# Mutating a minibinder against a Magnetococcales Hpt domain

Target, an Hpt domain-containing protein from Magnetococcales: MSSQGGERCINHEKLHHLRLETGTGFERVLALFLKNLPGRLSALSEAWLGNDRLLLRQTAHKLKGTSATFCADDFSLLCAQLEKSAEEAPAEHIEQLLQQVAAEGEQVRIALHDLLLQTLAER

Starting binder, 91 residues: SLEKIRLKFFDAMARLGEKNSEERAANLAHYFIKFKKATGGNEDKIEALIYVLMDFFDVDDDDIKKQFLDAIKNDDEEKLVELLKKVAEKA

The two are predicted to dock like this:
Amino acid sequence: MSSQGGERCINHEKLHHLRLETGTGFERVLALFLKNLPGRLSALSEAWLGNDRLLLRQTAHKLKGTSATFCADDFSLLCAQLEKSAEEAPAEHIEQLLQQVAAEGEQVRIALHDLLLQTLAER
Amino acid sequence: SLEKIRLKFFDAMARLGEKNSEERAANLAHYFIKFKKATGGNEDKIEALIYVLMDFFDVDDDDIKKQFLDAIKNDDEEKLVELLKKVAEKA
Repeated sequence: MSSQGGERCINHEKLHHLRLETGTGFERVLALFLKNLPGRLSALSEAWLGNDRLLLRQTAHKLKGTSATFCADDFSLLCAQLEKSAEEAPAEHIEQLLQQVAAEGEQVRIALHDLLLQTLAER
Repeated sequence: SLEKIRLKFFDAMARLGEKNSEERAANLAHYFIKFKKATGGNEDKIEALIYVLMDFFDVDDDDIKKQFLDAIKNDDEEKLVELLKKVAEKA
């Protein structure tokens, strides 16, 4: 990863500087993403258990997009793989992807929760 | 820079959510267009921001998503303002 990899995410130093000139929209959006994330992960498993491959695809597609905004690149890539596989892949492949998405989703939750706490403390 | 535009977009979105007005919707539409231009029209990045906006206003409607995407691609700021006021009304 280059020294400029932080430009795909909000740079912490730039964020601090910009927040002195802007409102708290970032924290509100991040808090909302974190609030919704567990339910969005459950919705993937629920769509699969309900044998609804189209709903699985649609849910993965949306999560791919929203997580990319916070530079959760590994998670977003797994969601993209799940989206592409949802309608026609063997069940074993889908179940492996769901386990990987759940595991990476937990890592994302921890990292972004820590970021939110850090950001709020700087206010 | 792209991160500054995204932060301004989030602030404009939050302001619209606090009070649904033509002025706030126009301001948000302006930052949507600035974001589109800053990404070189990258559809994946534009769509991702639309999903963030739709989550913020608790909207889950594929037709509305398509209307936003079309309006942004065509630099149709007037249609964007209409759409933004519409989604903020239901919030």

The site is mostly helical. Binder helix 1 lies along target L18 to V29, including the T22–G23 loop, while helix 3 meets target L32, R40 and H61 to T69. All structures and binding changes here come from a computer model, not from measurements.

In what follows, mutated positions belong to the binder, and the partners they contact belong to the target.

## Step 1: K4R + A48G

K4R + A48G increases predicted affinity. On helix 1, R4 keeps lysine's contact with L18 and adds a salt bridge to E21. On helix 3, A48 rested against G65, whereas glycine only grazes G65, T66 and T69. Either arginine's reach or the extra room could help. This becomes the current lead.

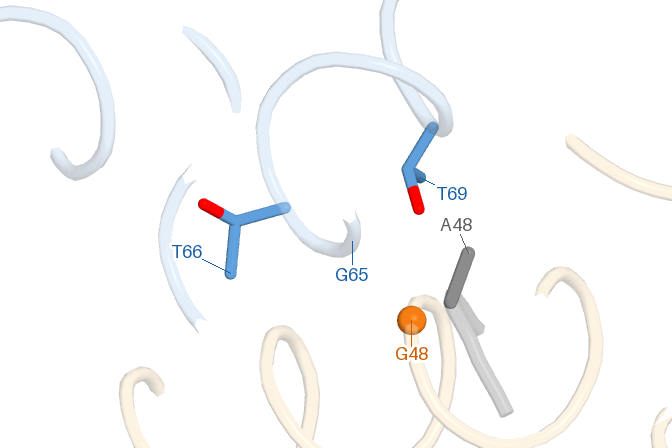
A48G beside target G65, T66 and T69, with the old side chain gray, the new one orange and target residues blue. Dashes in these pictures mark polar contacts in a single prediction; the discussion ignores those that don't recur across predictions.

## Step 2: E3N + G48A

Predicted affinity decreases with E3N + G48A. Position 3 gives up only faint contact with C9 and K14. The restored alanine meets G65 again, while the M13–V29, E18–R28 and V52–T66 contacts disappear. Its methyl group may hold the helices apart, though it isn't tested alone.

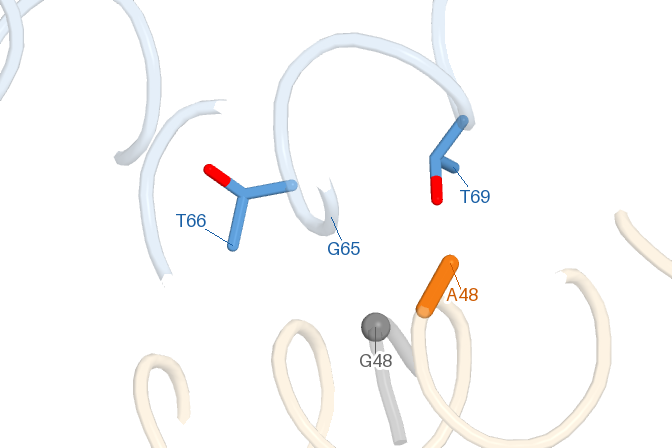
G48A near target G65, T66 and T69.

## Step 3: R4K + A14Y

R4K + A14Y lowers predicted affinity. Lysine loses arginine's hold on L18 and E21. Y14 presses against G25 and R28, which alanine only skimmed, but E18 and F56 both lose R28. The bulky ring may be displacing that target arginine.

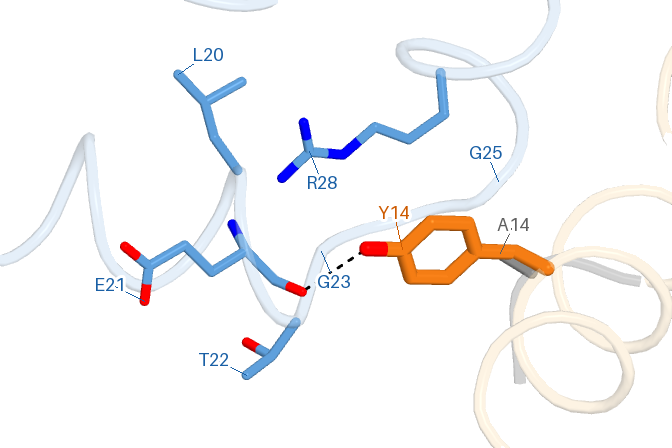
A14Y with the target's L20–G23 stretch, G25 and R28.

## Step 4: F10H + E47M

With F10H + E47M, predicted affinity drops sharply. F10 nestles among G25, F26, V29, T69 and F70; the smaller, more polar histidine loses G25 and F70. Methionine cannot replace E47's hydrogen bond to H61, so both binding helices give something up.

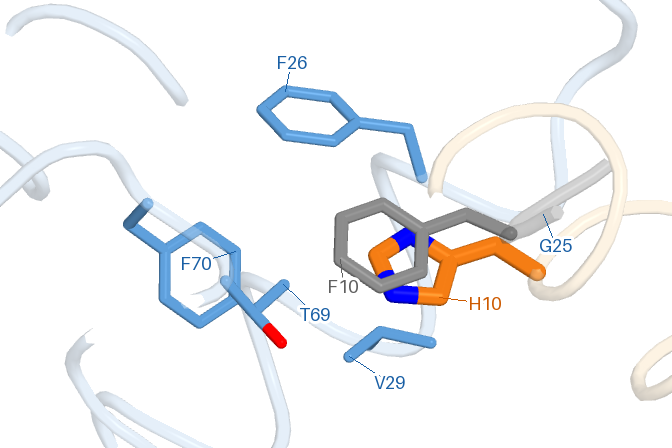
F10H among target G25, F26, V29, T69 and F70.

## Step 5: E47R + D55E

E47R + D55E also brings a large decrease in predicted affinity. R47 has no lasting contact where glutamate bonded to H61. D55 paired with both R40 and K62, but the longer E55 keeps only R40, suggesting that length matters as well as charge.

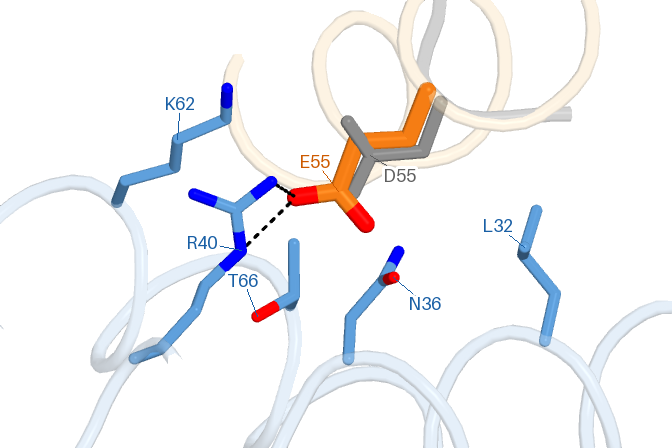
D55E with target R40, K62 and their neighbors.

## Step 6: R4L + Y51F

Predicted affinity is essentially unchanged by R4L + Y51F, and the current lead stays. Leucine keeps L18 without the E21 salt bridge, and phenylalanine keeps tyrosine's contacts with H61, K62 and T66. Both the bridge and the hydroxyl look dispensable, unless the new K8–T22 contact compensates.

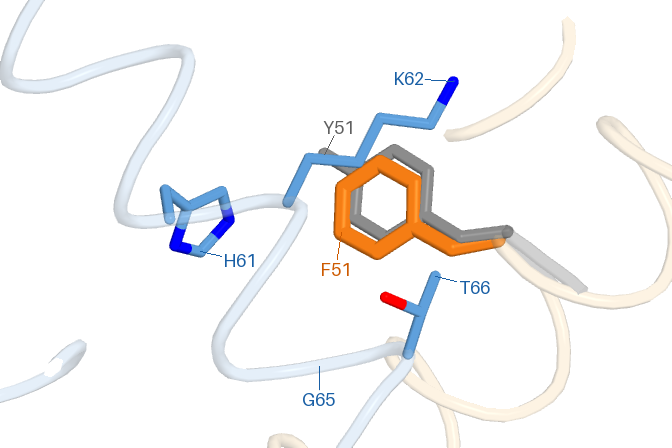
Y51F beside target H61, K62, G65 and T66.

## Step 7: F10L + E47I

F10L + E47I decreases predicted affinity. Leucine retains F26 and V29 but no longer reaches G25, T69 or F70. Isoleucine leans against H61 but cannot hydrogen bond to it. Either loss could account for the result.

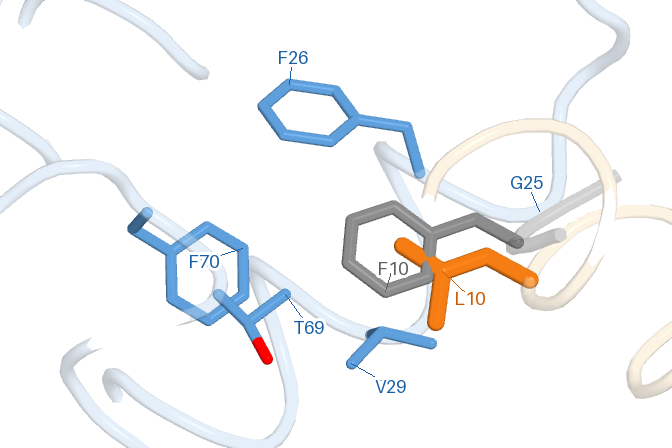
F10L with target G25, F26, V29, T69 and F70.

## Step 8: I5V + Y51D

Predicted affinity falls with I5V + Y51D. Position 5 stays off the target either way, so suspicion rests on 51. Aspartate gains a salt bridge to K62 but gives up H61 and T66, apparently a poor trade for the ring's broad surface.

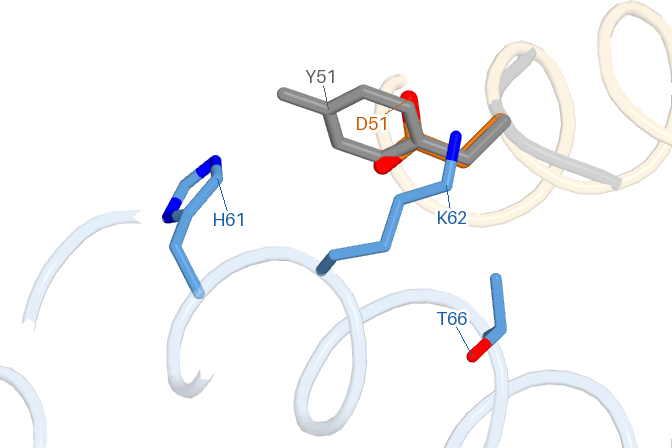
Y51D near target H61, K62 and T66.

## Step 9: L7V + F10N

L7V + F10N cuts predicted affinity steeply. Position 7 trades F26 for L18 and T22, and the small, polar N10 retains only V29. Leaving target F26 uncovered is probably costly. E18 and F56 also lose R28, and a new R6–T69 hydrogen bond does not make up the difference.

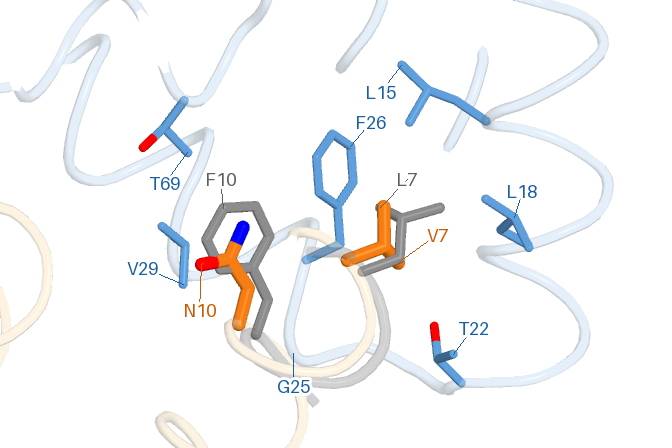
L7V + F10N with target L18, T22, F26, V29 and nearby residues.

## Step 10: D11M + F56L

D11M + F56L causes a large decrease in predicted affinity. Methionine contacts E21 and T22 but loses aspartate's hydrogen bond to the G23 backbone. L56 keeps V29 and L32, leaves R28, and picks up F33 and a backbone hydrogen bond with N36. The whole binder shifts, pulling L7 off F26, perhaps because D11 helped fix its register.

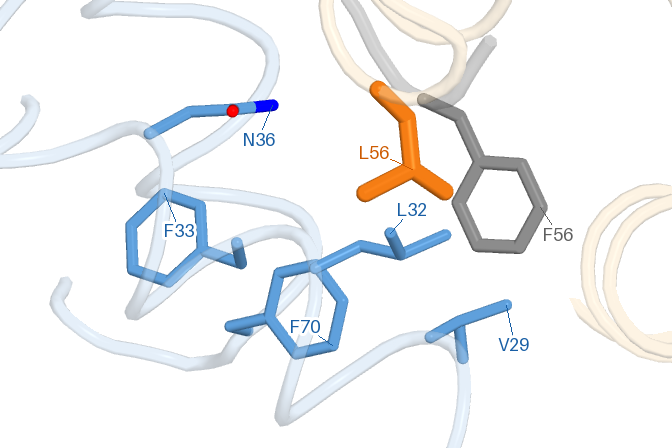
F56L near target V29, L32, F33, N36 and F70, with the old binder overlaid on the new pose.

## Step 11: E18D

Predicted affinity increases with E18D. Both acids form a salt bridge with R28, and F56 actually loses its contact with that arginine. The shorter side chain might hold the pair in a better geometry, but the contacts don't explain the gain. E18D joins K4R + A48G in the current lead.

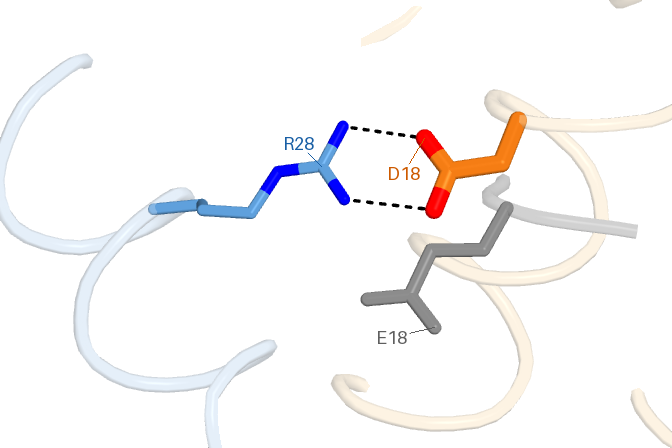
E18D with target R28.

## Step 12: D70E

D70E leaves predicted affinity about where it was. This helix 4 position makes no sustained target contact with either acid, so little change is expected. The mutation is not kept.

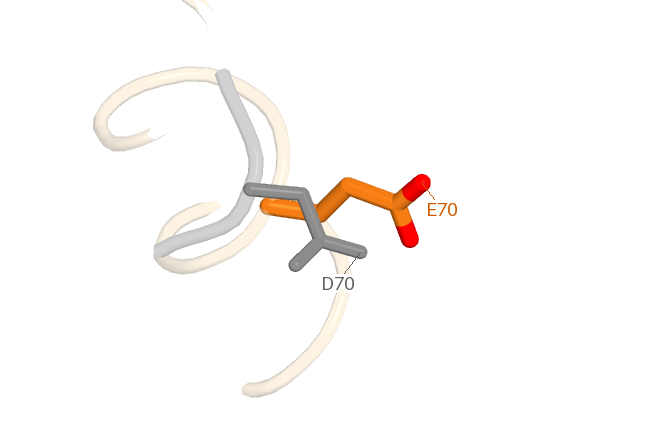
D70E, with no target residue close enough to draw.

## Step 13: R6K + A14T

R6K + A14T makes no real difference to predicted affinity and is not carried forward. R6 lay against T69, while lysine hydrogen bonds to its backbone. Threonine adds G25 to alanine's R28 contact. The D18–R28 salt bridge is lost, possibly offset by a new one between D44 and K64.

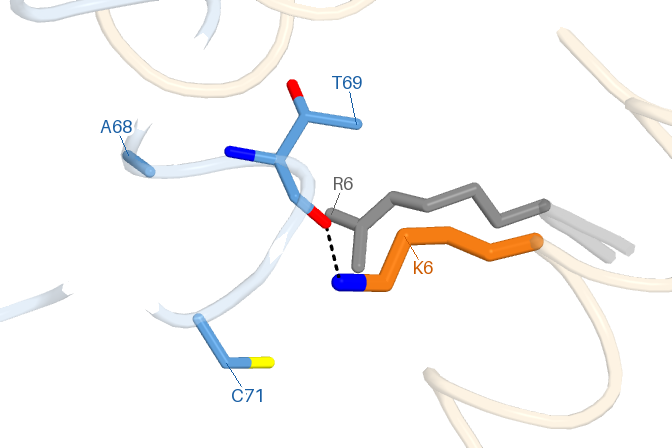
R6K beside target A68, T69 and C71.

## Step 14: Y51Q + F56E

Predicted affinity decreases heavily with Y51Q + F56E. Glutamine keeps K62 but swaps H61 for T66. E56 abandons the hydrophobic V29 and L32 to pair with R28, while the D18–R28 and D55–K62 bridges break. New polar contacts, including D60–K62, seem unable to replace the rings and the existing pairs.

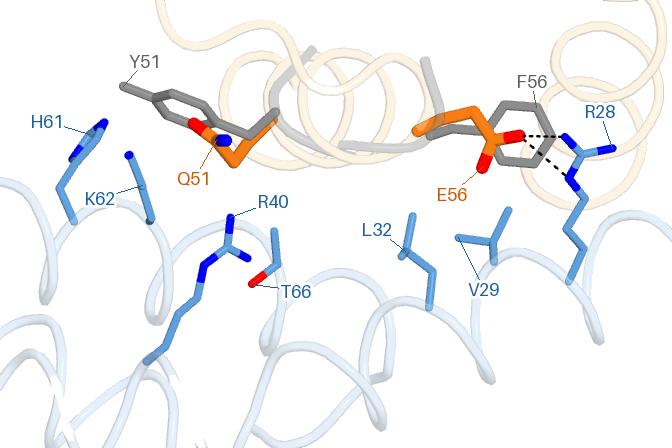
Y51Q + F56E with target R28, V29, L32, H61, K62 and their neighbors.

## Step 15: F10L

On its own, F10L lowers predicted affinity. As in step 7, leucine holds F26 and V29 but loses G25, T69 and F70. This time the cost belongs to position 10, suggesting that hydrophobicity without the ring's size and shape is insufficient.

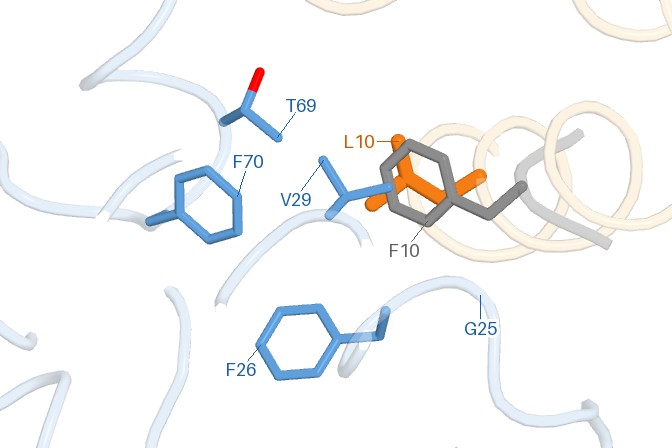
F10L among target G25, F26, V29, T69 and F70.

## Step 16: A14V + Y51D

A14V + Y51D produces a steep fall in predicted affinity. Valine adds G25 to the R28 contact, while F56 loses V29. D51 only brushes the H61–K62 surface that tyrosine covered, without step 8's salt bridge. Since similarly sized threonine was tolerated at 14, the missing ring is the likelier cause.

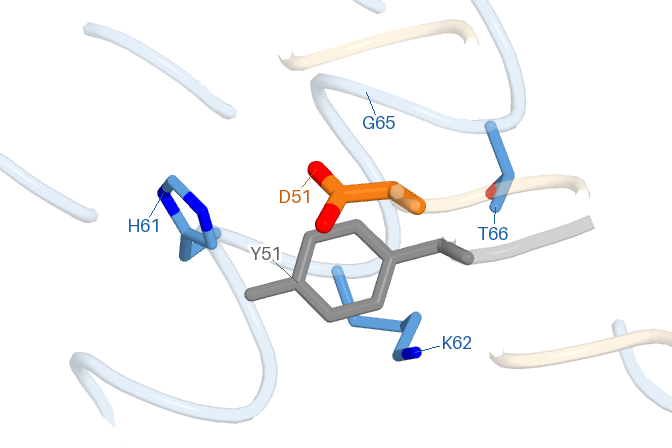
Y51D near target H61, K62, G65 and T66.

## The resulting design

The best design carries K4R + E18D + A48G. Its predicted affinity is far higher than the starting binder's, and its interface is modelled with confidence.

Final binder: SLERIRLKFFDAMARLGDKNSEERAANLAHYFIKFKKATGGNEDKIEGLIYVLMDFFDVDDDDIKKQFLDAIKNDDEEKLVELLKKVAEKA

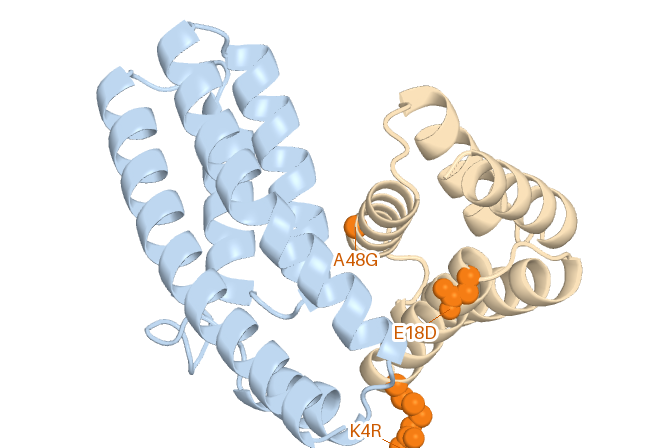
The final complex, with the target pale blue, the binder pale orange and the changed side chains as orange spheres.

## What this target wants

The predictions favor phenylalanine at binder position 10, spanning target G25, F26, V29, T69 and F70, with L7 also covering F26. They favor aromatic rings on helix 3 too: tyrosine or phenylalanine at 51 against H61 and K62, and F56 against V29 and L32.

Around these, the preferred polar residues are acidic: D11 at the G23–G25 backbone, D18 at R28, E47 at H61, and D55 between R40 and K62. Arginine or leucine serves at 4, glycine appears to suit 48, and alanine or threonine fits at 14. Apart from F10 and D18, these preferences rest on paired mutations and are less certain.

The modelled results argue against shrinking the rings, trading them for charges, adding a bulky side chain at 14, or replacing the acids at 11, 47 and 55.